# Designing a minibinder against a Holliday junction resolvase

This site posed a problem of mixed chemistry. A β-strand offered backbone groups for hydrogen bonding, the strand and nearby helices presented hydrophobic side chains, and the surrounding loops were rich in charge. A binder had to accommodate all of these with one surface. The target was a Holliday junction resolvase, an enzyme that cuts four-way DNA junctions during homologous recombination. All structures and binding outcomes here came from computation, and none from experiment.

Target sequence: MANPNKRKGTSWETDVRNYLRGKGCDVEALRQLGSLDEGDMVVRSVDGVRFVIEAKNTKRLEIPRYLNEATTECALYASNRGLENSDVFPIAVVKARGKGVEEGWVVFRLEDFAELLNRK

Starting binder sequence: GLELLSTSTVELNGRKYDVAILRKKDDEDGKEETFAVLTPYKENTEIVFDDDDNRFVRVPAPASQ

Folding the sequences together gives this model.
């Protein structure tokens, strides 16, 4: 099993959450599942779609690993609430070094991004 | 590692975002994973991959209109 850095991102998590709420987004902090986490937070759009966010602040990009973690957490989040896969998307929000939170990167698996673009 | 395939701009809910499409190819079995990286649109810039820091950076775009 890989050695994830579970402590990094606490300040980044807070920055992301506060930024999104400041922009008017409906954001819920997630926690309290011991070793099985549902992600760092969930954002709900006006369309009823939810984004389960894994917030990452690392020196080197490990995007496949981030999305694997987010996918697992998103599945748990959806299962715990009886939600369909098509209504919940796993994403990672990655800190851009030396930039403000507003310039953070949002990362999707491409298939999820394509599905999002085709909604409606 | 990660390979930058393309960059573009998309509009989601009336807002523009710069998008980078990335590919991770497994050297052993050739399996590929593909990702979209979005950041808010910034005019007169483009996204490039910085090999030295293994990350994406935003740089001034060539003068073109």
């Amino acid at each position: 099993m890989a050695n994830p850095n579970k402590r990094k991102g606490t300040s980044w998590e807070t920055d992301v959450r506060n930024y999104l709420r400041g922009k008017g987004c409906d954001v819920e902090a997630l926690r309290q599942l011991g070793s099985l986490d549902e992600g760092d937070m969930v954002v709900r759009s006006v369309d009823g779609v939810r984004f389960v966010i894994e917030a990452k602040n690392t020196k080197r990009l490990e995007i496949p690993r981030y999305l694997n973690e987010a996918t697992t957490e998103c599945a748990l989040y959806a299962s715990n609430r009886g939600l369909e896969n098509s209504d919940v998307f796993p994403i990672a929000v990655v800190k851009a070094r030396g930039k403000g939170v507003e310039e953070g990167w949002v990362v999707f698996r491409l298939e999820d991004f394509a599905e999002l673009l085709n909604r409606k | 590692g990660l390979e930058l395939l393309s960059t573009s701009t998309v509009e989601l809910n009336g807002r523009k975002y710069d998008v980078a499409i990335l590919r991770k190819k497994d050297d052993e079995d050739g399996k590929e994973e593909t990702f979209a990286v979005l950041t808010p649109y910034k005019e007169n810039t483009e996204i490039v991959f910085d090999d030295d820091d293994n990350r994406f950076v935003r740089v001034p775009a060539p003068a073109s209109q």

The 65-residue binder paired its strand 3 with the target's strand. Binder Thr34, Ala36 and Leu38 formed backbone hydrogen bonds with target Leu110, Phe108 and Val106, respectively, while the binder's strands 1, 2 and 5 supplied contacts around this pairing. A script chose the edits, all in the binder, and each variant was compared with the baseline, meaning the best design up to that point.

## Strand 5 and the adjoining loop

Asp53Glu ranked level with the baseline and was not kept. The loop aspartate had no persistent contact with the target, and the longer glutamate only brushed target Lys59 and Arg97, probably too loosely for the opposite charges to matter. Elsewhere, binder Asn54 gained a backbone hydrogen bond with target Leu61, and binder Lys42 came near the similarly charged target Lys99.

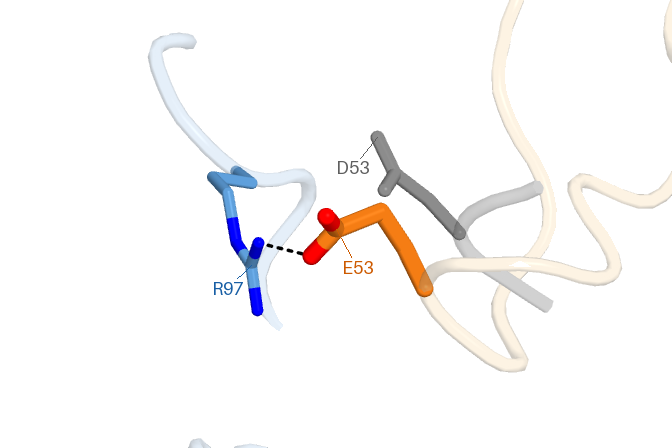
Asp53Glu beside target Arg97, with the old side chain in gray, the new one in orange and target residues in blue. Each close-up shows one of several predicted models, with close polar atoms joined by dashes; only those that persist from model to model count as bonds in the text.

With Asn54Ser, predicted affinity was essentially unchanged, so Asn54 stayed. The asparagine, on strand 5, had grazed target Arg60 and Leu61, whereas serine formed a hydrogen bond to Arg60. Such a bond to a loop residue may gain little over the bonds both partners could make with water.

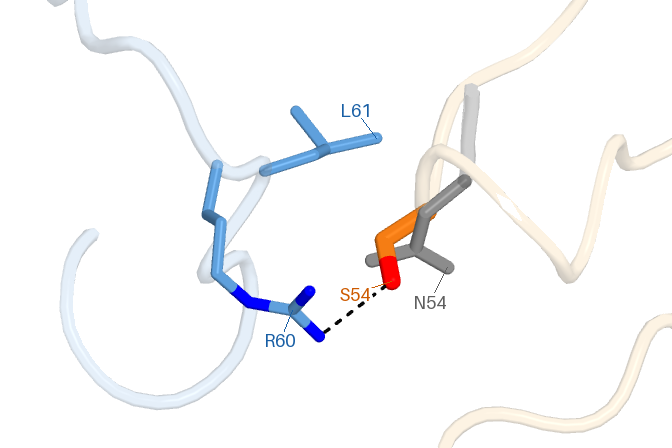
Asn54Ser with target Arg60 and Leu61.

## The central strand

Phe35Arg was predicted to destabilize the complex severely and was dropped. The phenylalanine on strand 3 had nestled against target Ile63, Pro64, Leu67 and Arg109. With arginine, the binder could not be placed with confidence, so there were no new contacts to interpret. A positive charge was probably a poor replacement for a ring in this largely nonpolar patch, especially beside another arginine.

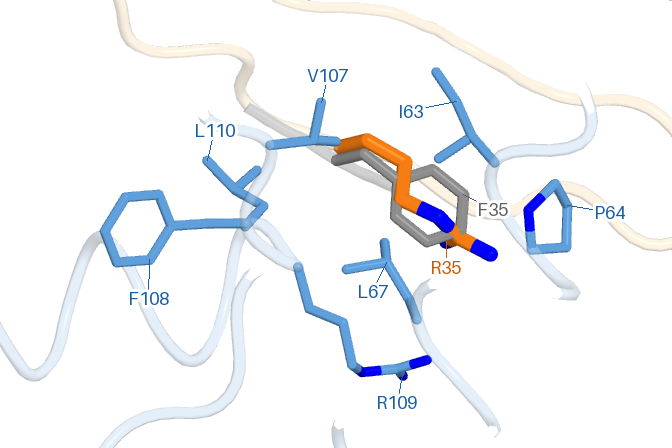
Phe35Arg with target Ile63, Pro64, Leu67 and Val107 through Leu110.

Val37Leu was neither superior nor inferior by the score, and valine remained. Valine lay against target Trp105 and Val107, and leucine preserved those contacts while reaching Ile63 as well. The position apparently had room for a slightly larger hydrocarbon, without rewarding it.

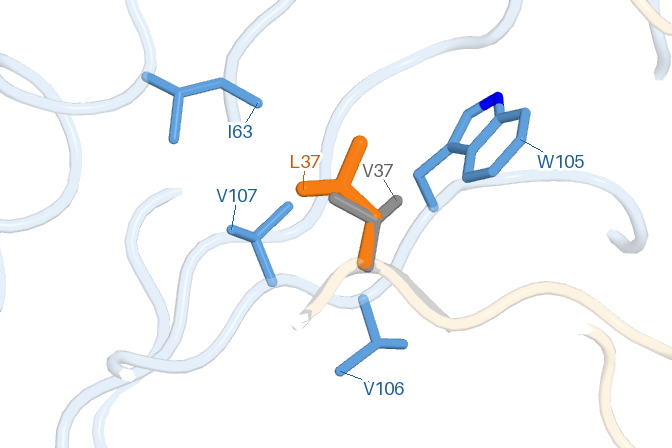
Val37Leu with target Ile63, Trp105, Val106 and Val107.

Leu38Phe ranked far worse and was discarded. Leucine had shared backbone hydrogen bonding with target Val106 and rested its side chain on target Phe108 and Phe113. The variant had no reliably modelled binding mode. Both side chains are hydrophobic, so shape was the likelier problem: a rigid ring may not have fitted where the strands had to meet closely.

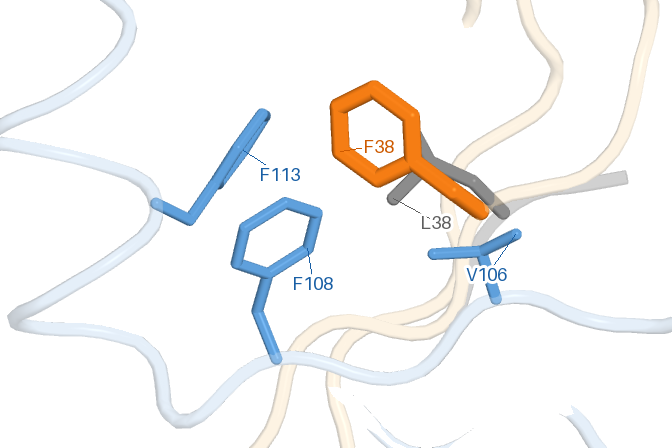
Leu38Phe with target Val106, Phe108 and Phe113.

## Flanking charges and the strand pairing

Arg55Val made no appreciable difference to predicted affinity and was set aside. The arginine on strand 5 had sat near target Arg97, a potentially repulsive pairing. Valine removed that charge and only skimmed target Lys59 and Leu61. Binder Asp52 gained a hydrogen bond through backbone with target Arg60, and the Asn54–Leu61 bond and Lys42–Lys99 approach seen with Asp53Glu reappeared. Together these changes brought no net benefit.

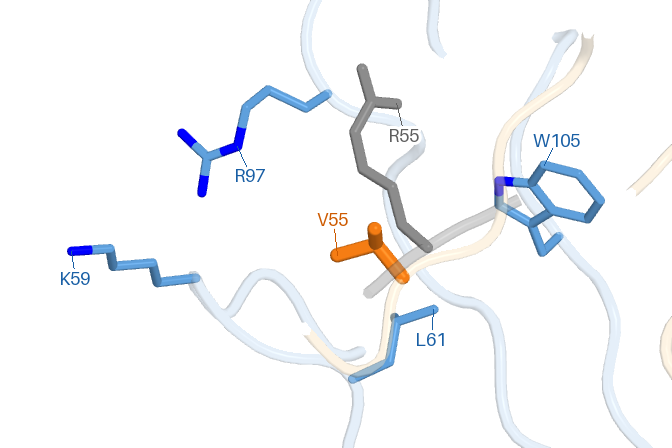
Arg55Val with target Lys59, Leu61, Arg97 and Trp105.

For Lys42Asn, the ranking held steady, and lysine stayed in the baseline. This loop lysine had formed a salt bridge with target Glu103, while asparagine made no lasting contact. The bridge therefore seemed dispensable, as ion pairs exposed to water often are.

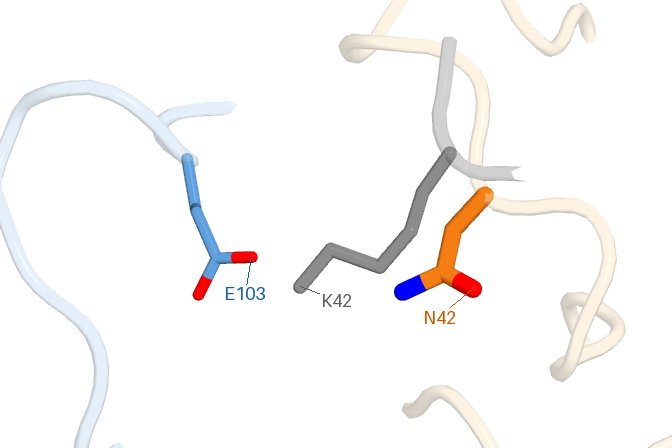
Lys42Asn with target Glu103.

Val37Thr was far inferior by the score and was rejected. Valine's contacts with target Trp105 and Val107 gave way to a complex whose arrangement was uncertain. Threonine has nearly the shape of valine but replaces a methyl group with a hydroxyl. Since the larger leucine had been tolerated, the likely cause was the cost of burying a polar group against a nonpolar surface.

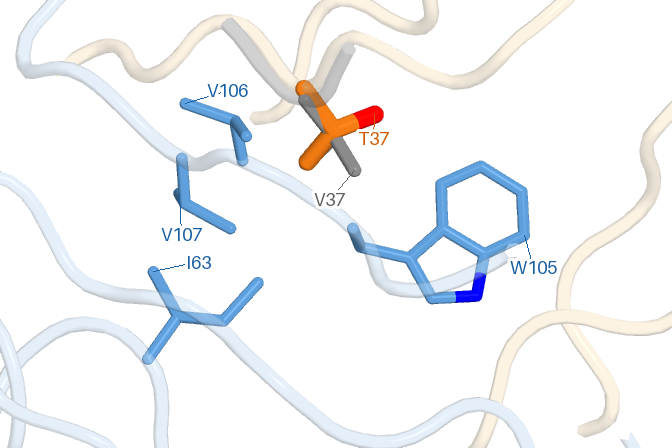
Val37Thr with target Ile63, Trp105, Val106 and Val107.

Thr34Asp was predicted to stabilize the complex and entered the baseline. At this end of strand 3, aspartate kept the same backbone hydrogen bonding and packing with target Leu110 that threonine had made. The Asn54–Leu61 bond and Lys42–Lys99 approach appeared again, but both had also occurred in variants that ranked no better. The contacts did not explain the gain.

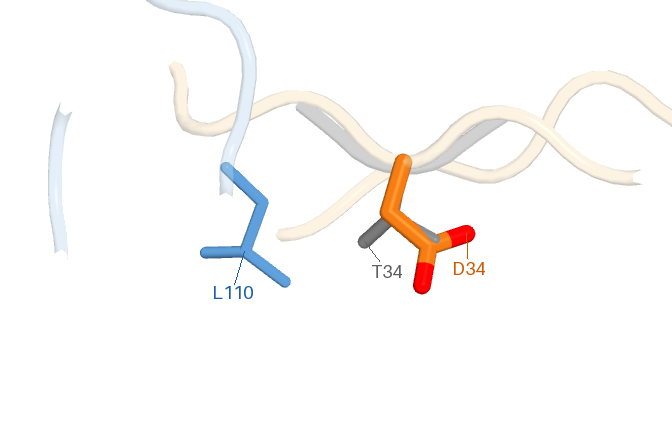
Thr34Asp with target Leu110.

## Strand 5 against the target's loops

Arg55Gln left predicted affinity about where it was and was not adopted. In the updated baseline, arginine lay against target Leu61 and Arg97. Glutamine maintained that packing, removed the positive charge and hydrogen-bonded to the backbone of target Lys59. The neutral result suggested that the neighboring arginines had cost little.

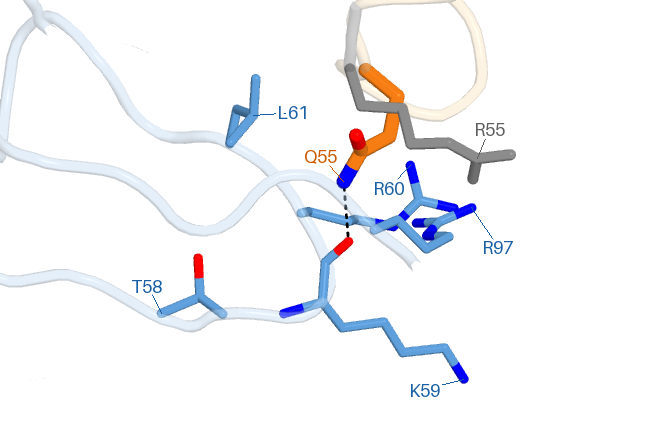
Arg55Gln with target Thr58 through Leu61 and Arg97.

Asn54Ala ranked alongside the baseline, which kept its asparagine. That residue now hydrogen-bonded to the backbone of target Leu61, including through its own main chain. Alanine gave up this bonding and made only glancing contact with Leu61, implying that the bonds contributed little.

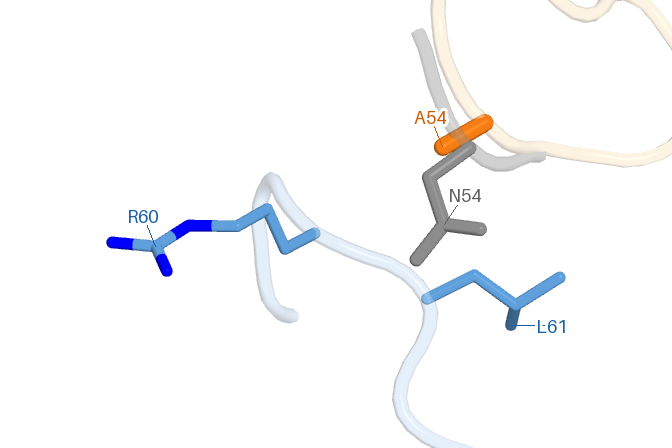
Asn54Ala with target Arg60 and Leu61.

By the score, Arg55His was equivalent to the baseline, and it was passed over. Histidine, usually uncharged at neutral pH, took over arginine's packing against target Leu61 and Arg97, and binder Asp53 also settled against Arg97. Once more, removing the charge conferred no detectable advantage.

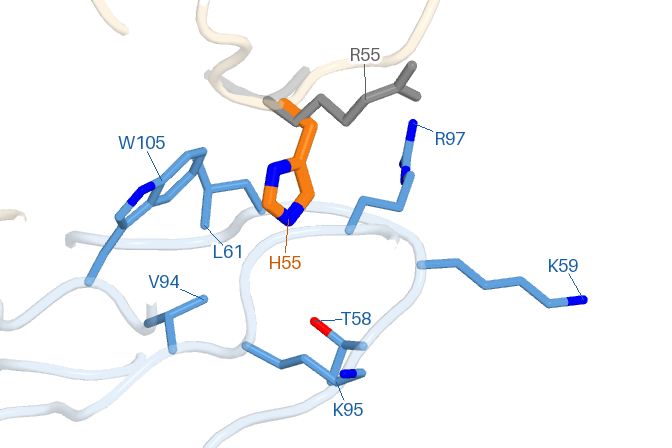
Arg55His with target Lys59, Leu61, Arg97, Trp105 and nearby residues.

Asn54Gly was predicted neither to stabilize nor to destabilize the complex, and the baseline stood. Glycine retained the main-chain hydrogen bond with target Leu61 but lost asparagine's additional bonding. Like the serine and alanine variants, it suggested that the interface asked little of this side chain.

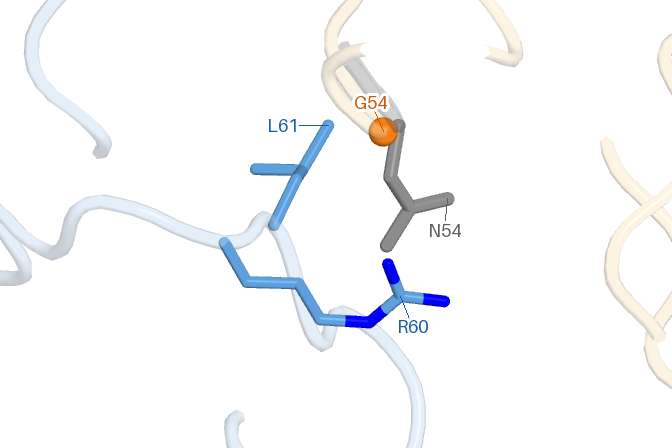
Asn54Gly with target Arg60 and Leu61.

Predicted affinity was higher with Phe56Leu, which became part of the baseline. Phenylalanine had touched target Leu61, Ile63 and Trp105, and leucine kept only Trp105. However, binder Leu2 now reached target Leu61, and binder Thr39 gained a hydrogen bond to the backbone of target Gly104. The smaller side chain may have let its neighbors settle more closely, outweighing its own lost contacts.

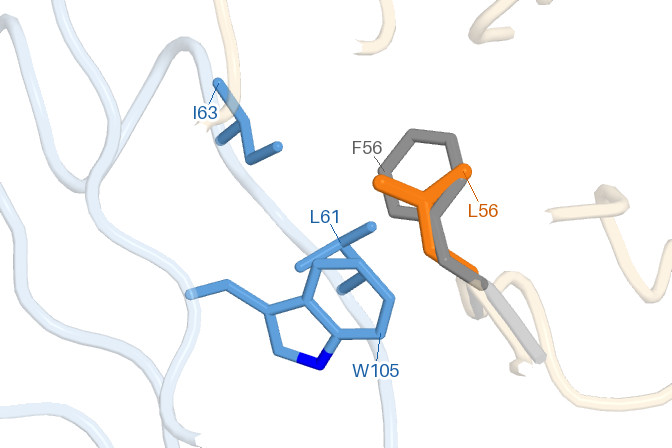
Phe56Leu with target Leu61, Ile63 and Trp105.

## Strand 1 and the interface margins

Leu2Tyr ranked better and was incorporated into the baseline. The leucine on strand 1 had rested against target Leu61 and Pro64. Tyrosine packed against Leu61 and Ile63 instead and hydrogen-bonded to the backbone of both. A ring bearing a hydroxyl plausibly suited this junction of loop and helix, where nonpolar side chains lay beside available peptide groups.

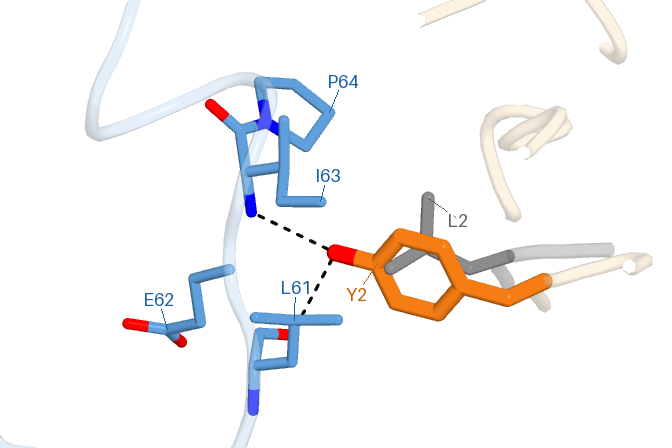
Leu2Tyr with target Leu61, Glu62, Ile63 and Pro64.

Arg55Gln, tried on this newer baseline, again ranked on a par with it and was left out. Glutamine kept arginine's contact with target Arg97, shed the charge and hydrogen-bonded to the backbone of target Thr58 and Lys59. Binder Phe35 also reached target Val107. The added bonds may simply have replaced bonds to water.

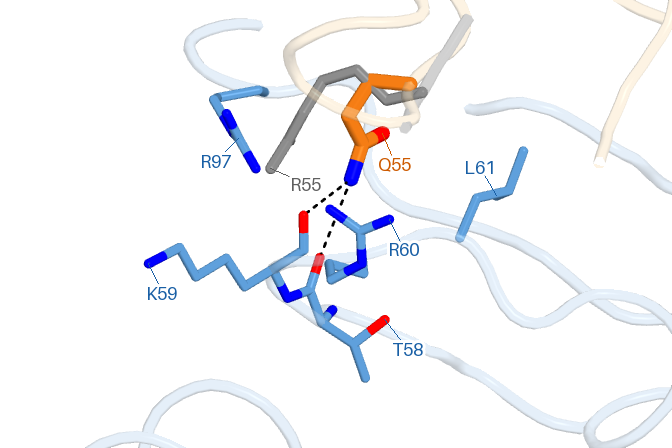
Arg55Gln on the later baseline, with target Thr58 through Leu61 and Arg97.

Val57Lys produced no real shift in predicted affinity, so valine was retained. Both residues made only marginal contact with target Trp105. This strand 5 position was probably exposed enough for the new charge to remain in water.

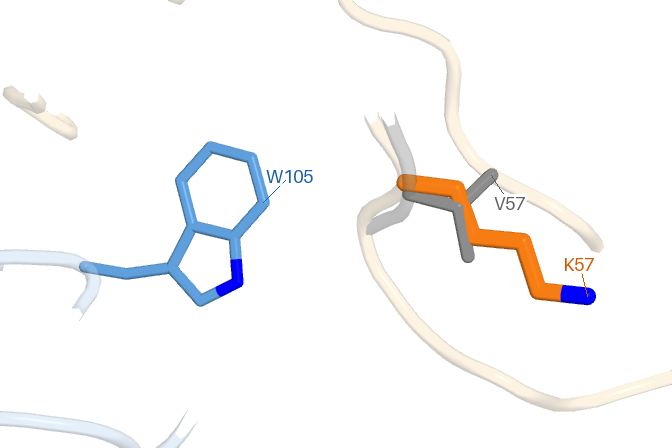
Val57Lys with target Trp105.

With Lys42Pro, predicted affinity was much lower, and the edit was abandoned. Proline lost the salt bridge to target Glu103 and made no sustained contact, while the bond from binder Thr39 to target Gly104 also disappeared. Asparagine had given up the same bridge without penalty on an earlier baseline. The likelier cause was therefore proline's constrained backbone, which may have distorted the loop and the adjoining end of strand 3.

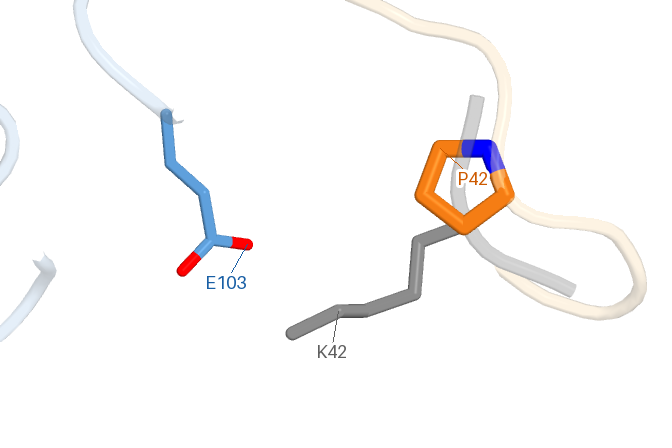
Lys42Pro with target Glu103.

Asp34Thr, a return to the starting residue, was indistinguishable from the baseline by the score, and aspartate stayed. Both residues packed against target Leu110 and shared backbone hydrogen bonding with it. Aspartate's earlier advantage may have depended on the surrounding sequence, or may never have been robust.

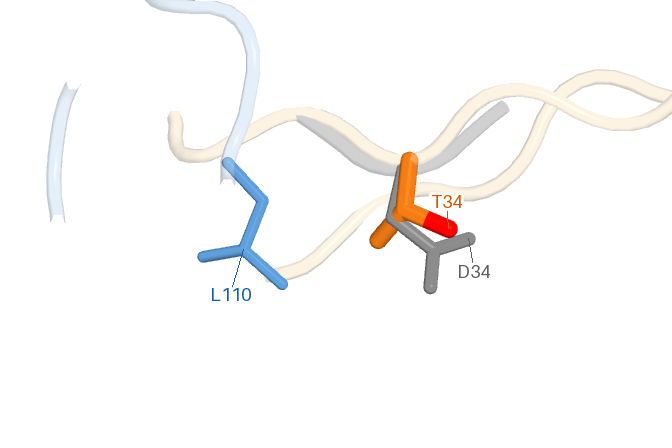
Asp34Thr with target Leu110.

## The resulting complex

The best design overall combined Thr34Asp, Phe56Leu and Leu2Tyr. It ranked far better than the starting binder, and its interface was predicted with confidence.

Final binder sequence: GYELLSTSTVELNGRKYDVAILRKKDDEDGKEEDFAVLTPYKENTEIVFDDDDNRLVRVPAPASQ

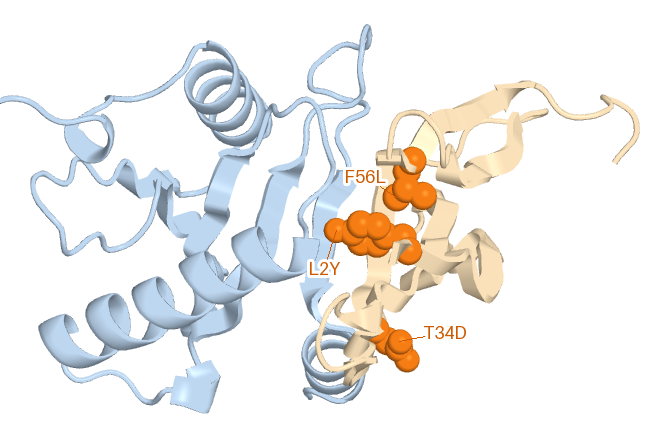
The whole final complex, with the target in pale blue, the binder in pale orange and side chains that differ from the start as orange spheres.

## What this target wants from a binder

The predictions favored a binder strand paired with the target's, with positions 34, 36 and 38 bonding to the backbone of target Leu110, Phe108 and Val106. Closely matched nonpolar side chains appeared to carry the interface. Binder position 35 suited phenylalanine against target Ile63, Pro64 and Leu67. Position 37 accepted valine or leucine over target Trp105 and Val107, and position 38 suited leucine against target Phe108 and Phe113.

Beside this core, the predictions preferred leucine to phenylalanine at binder position 56, next to target Trp105. With that leucine present, they favored tyrosine at position 2, where it combined packing with hydrogen bonds to the target's backbone. Position 34 took either aspartate or threonine in the final context. Positions 53, 54, 55 and 57 tolerated every substitution tried, and extra hydrogen bonds or relief of like charges there brought no predicted gain.

The changes to avoid, according to the predictions, were a positive charge at binder position 35, a polar side chain such as threonine at 37, an aromatic ring at 38 and proline at 42, where the loop's shape seemed to matter more than its salt bridge.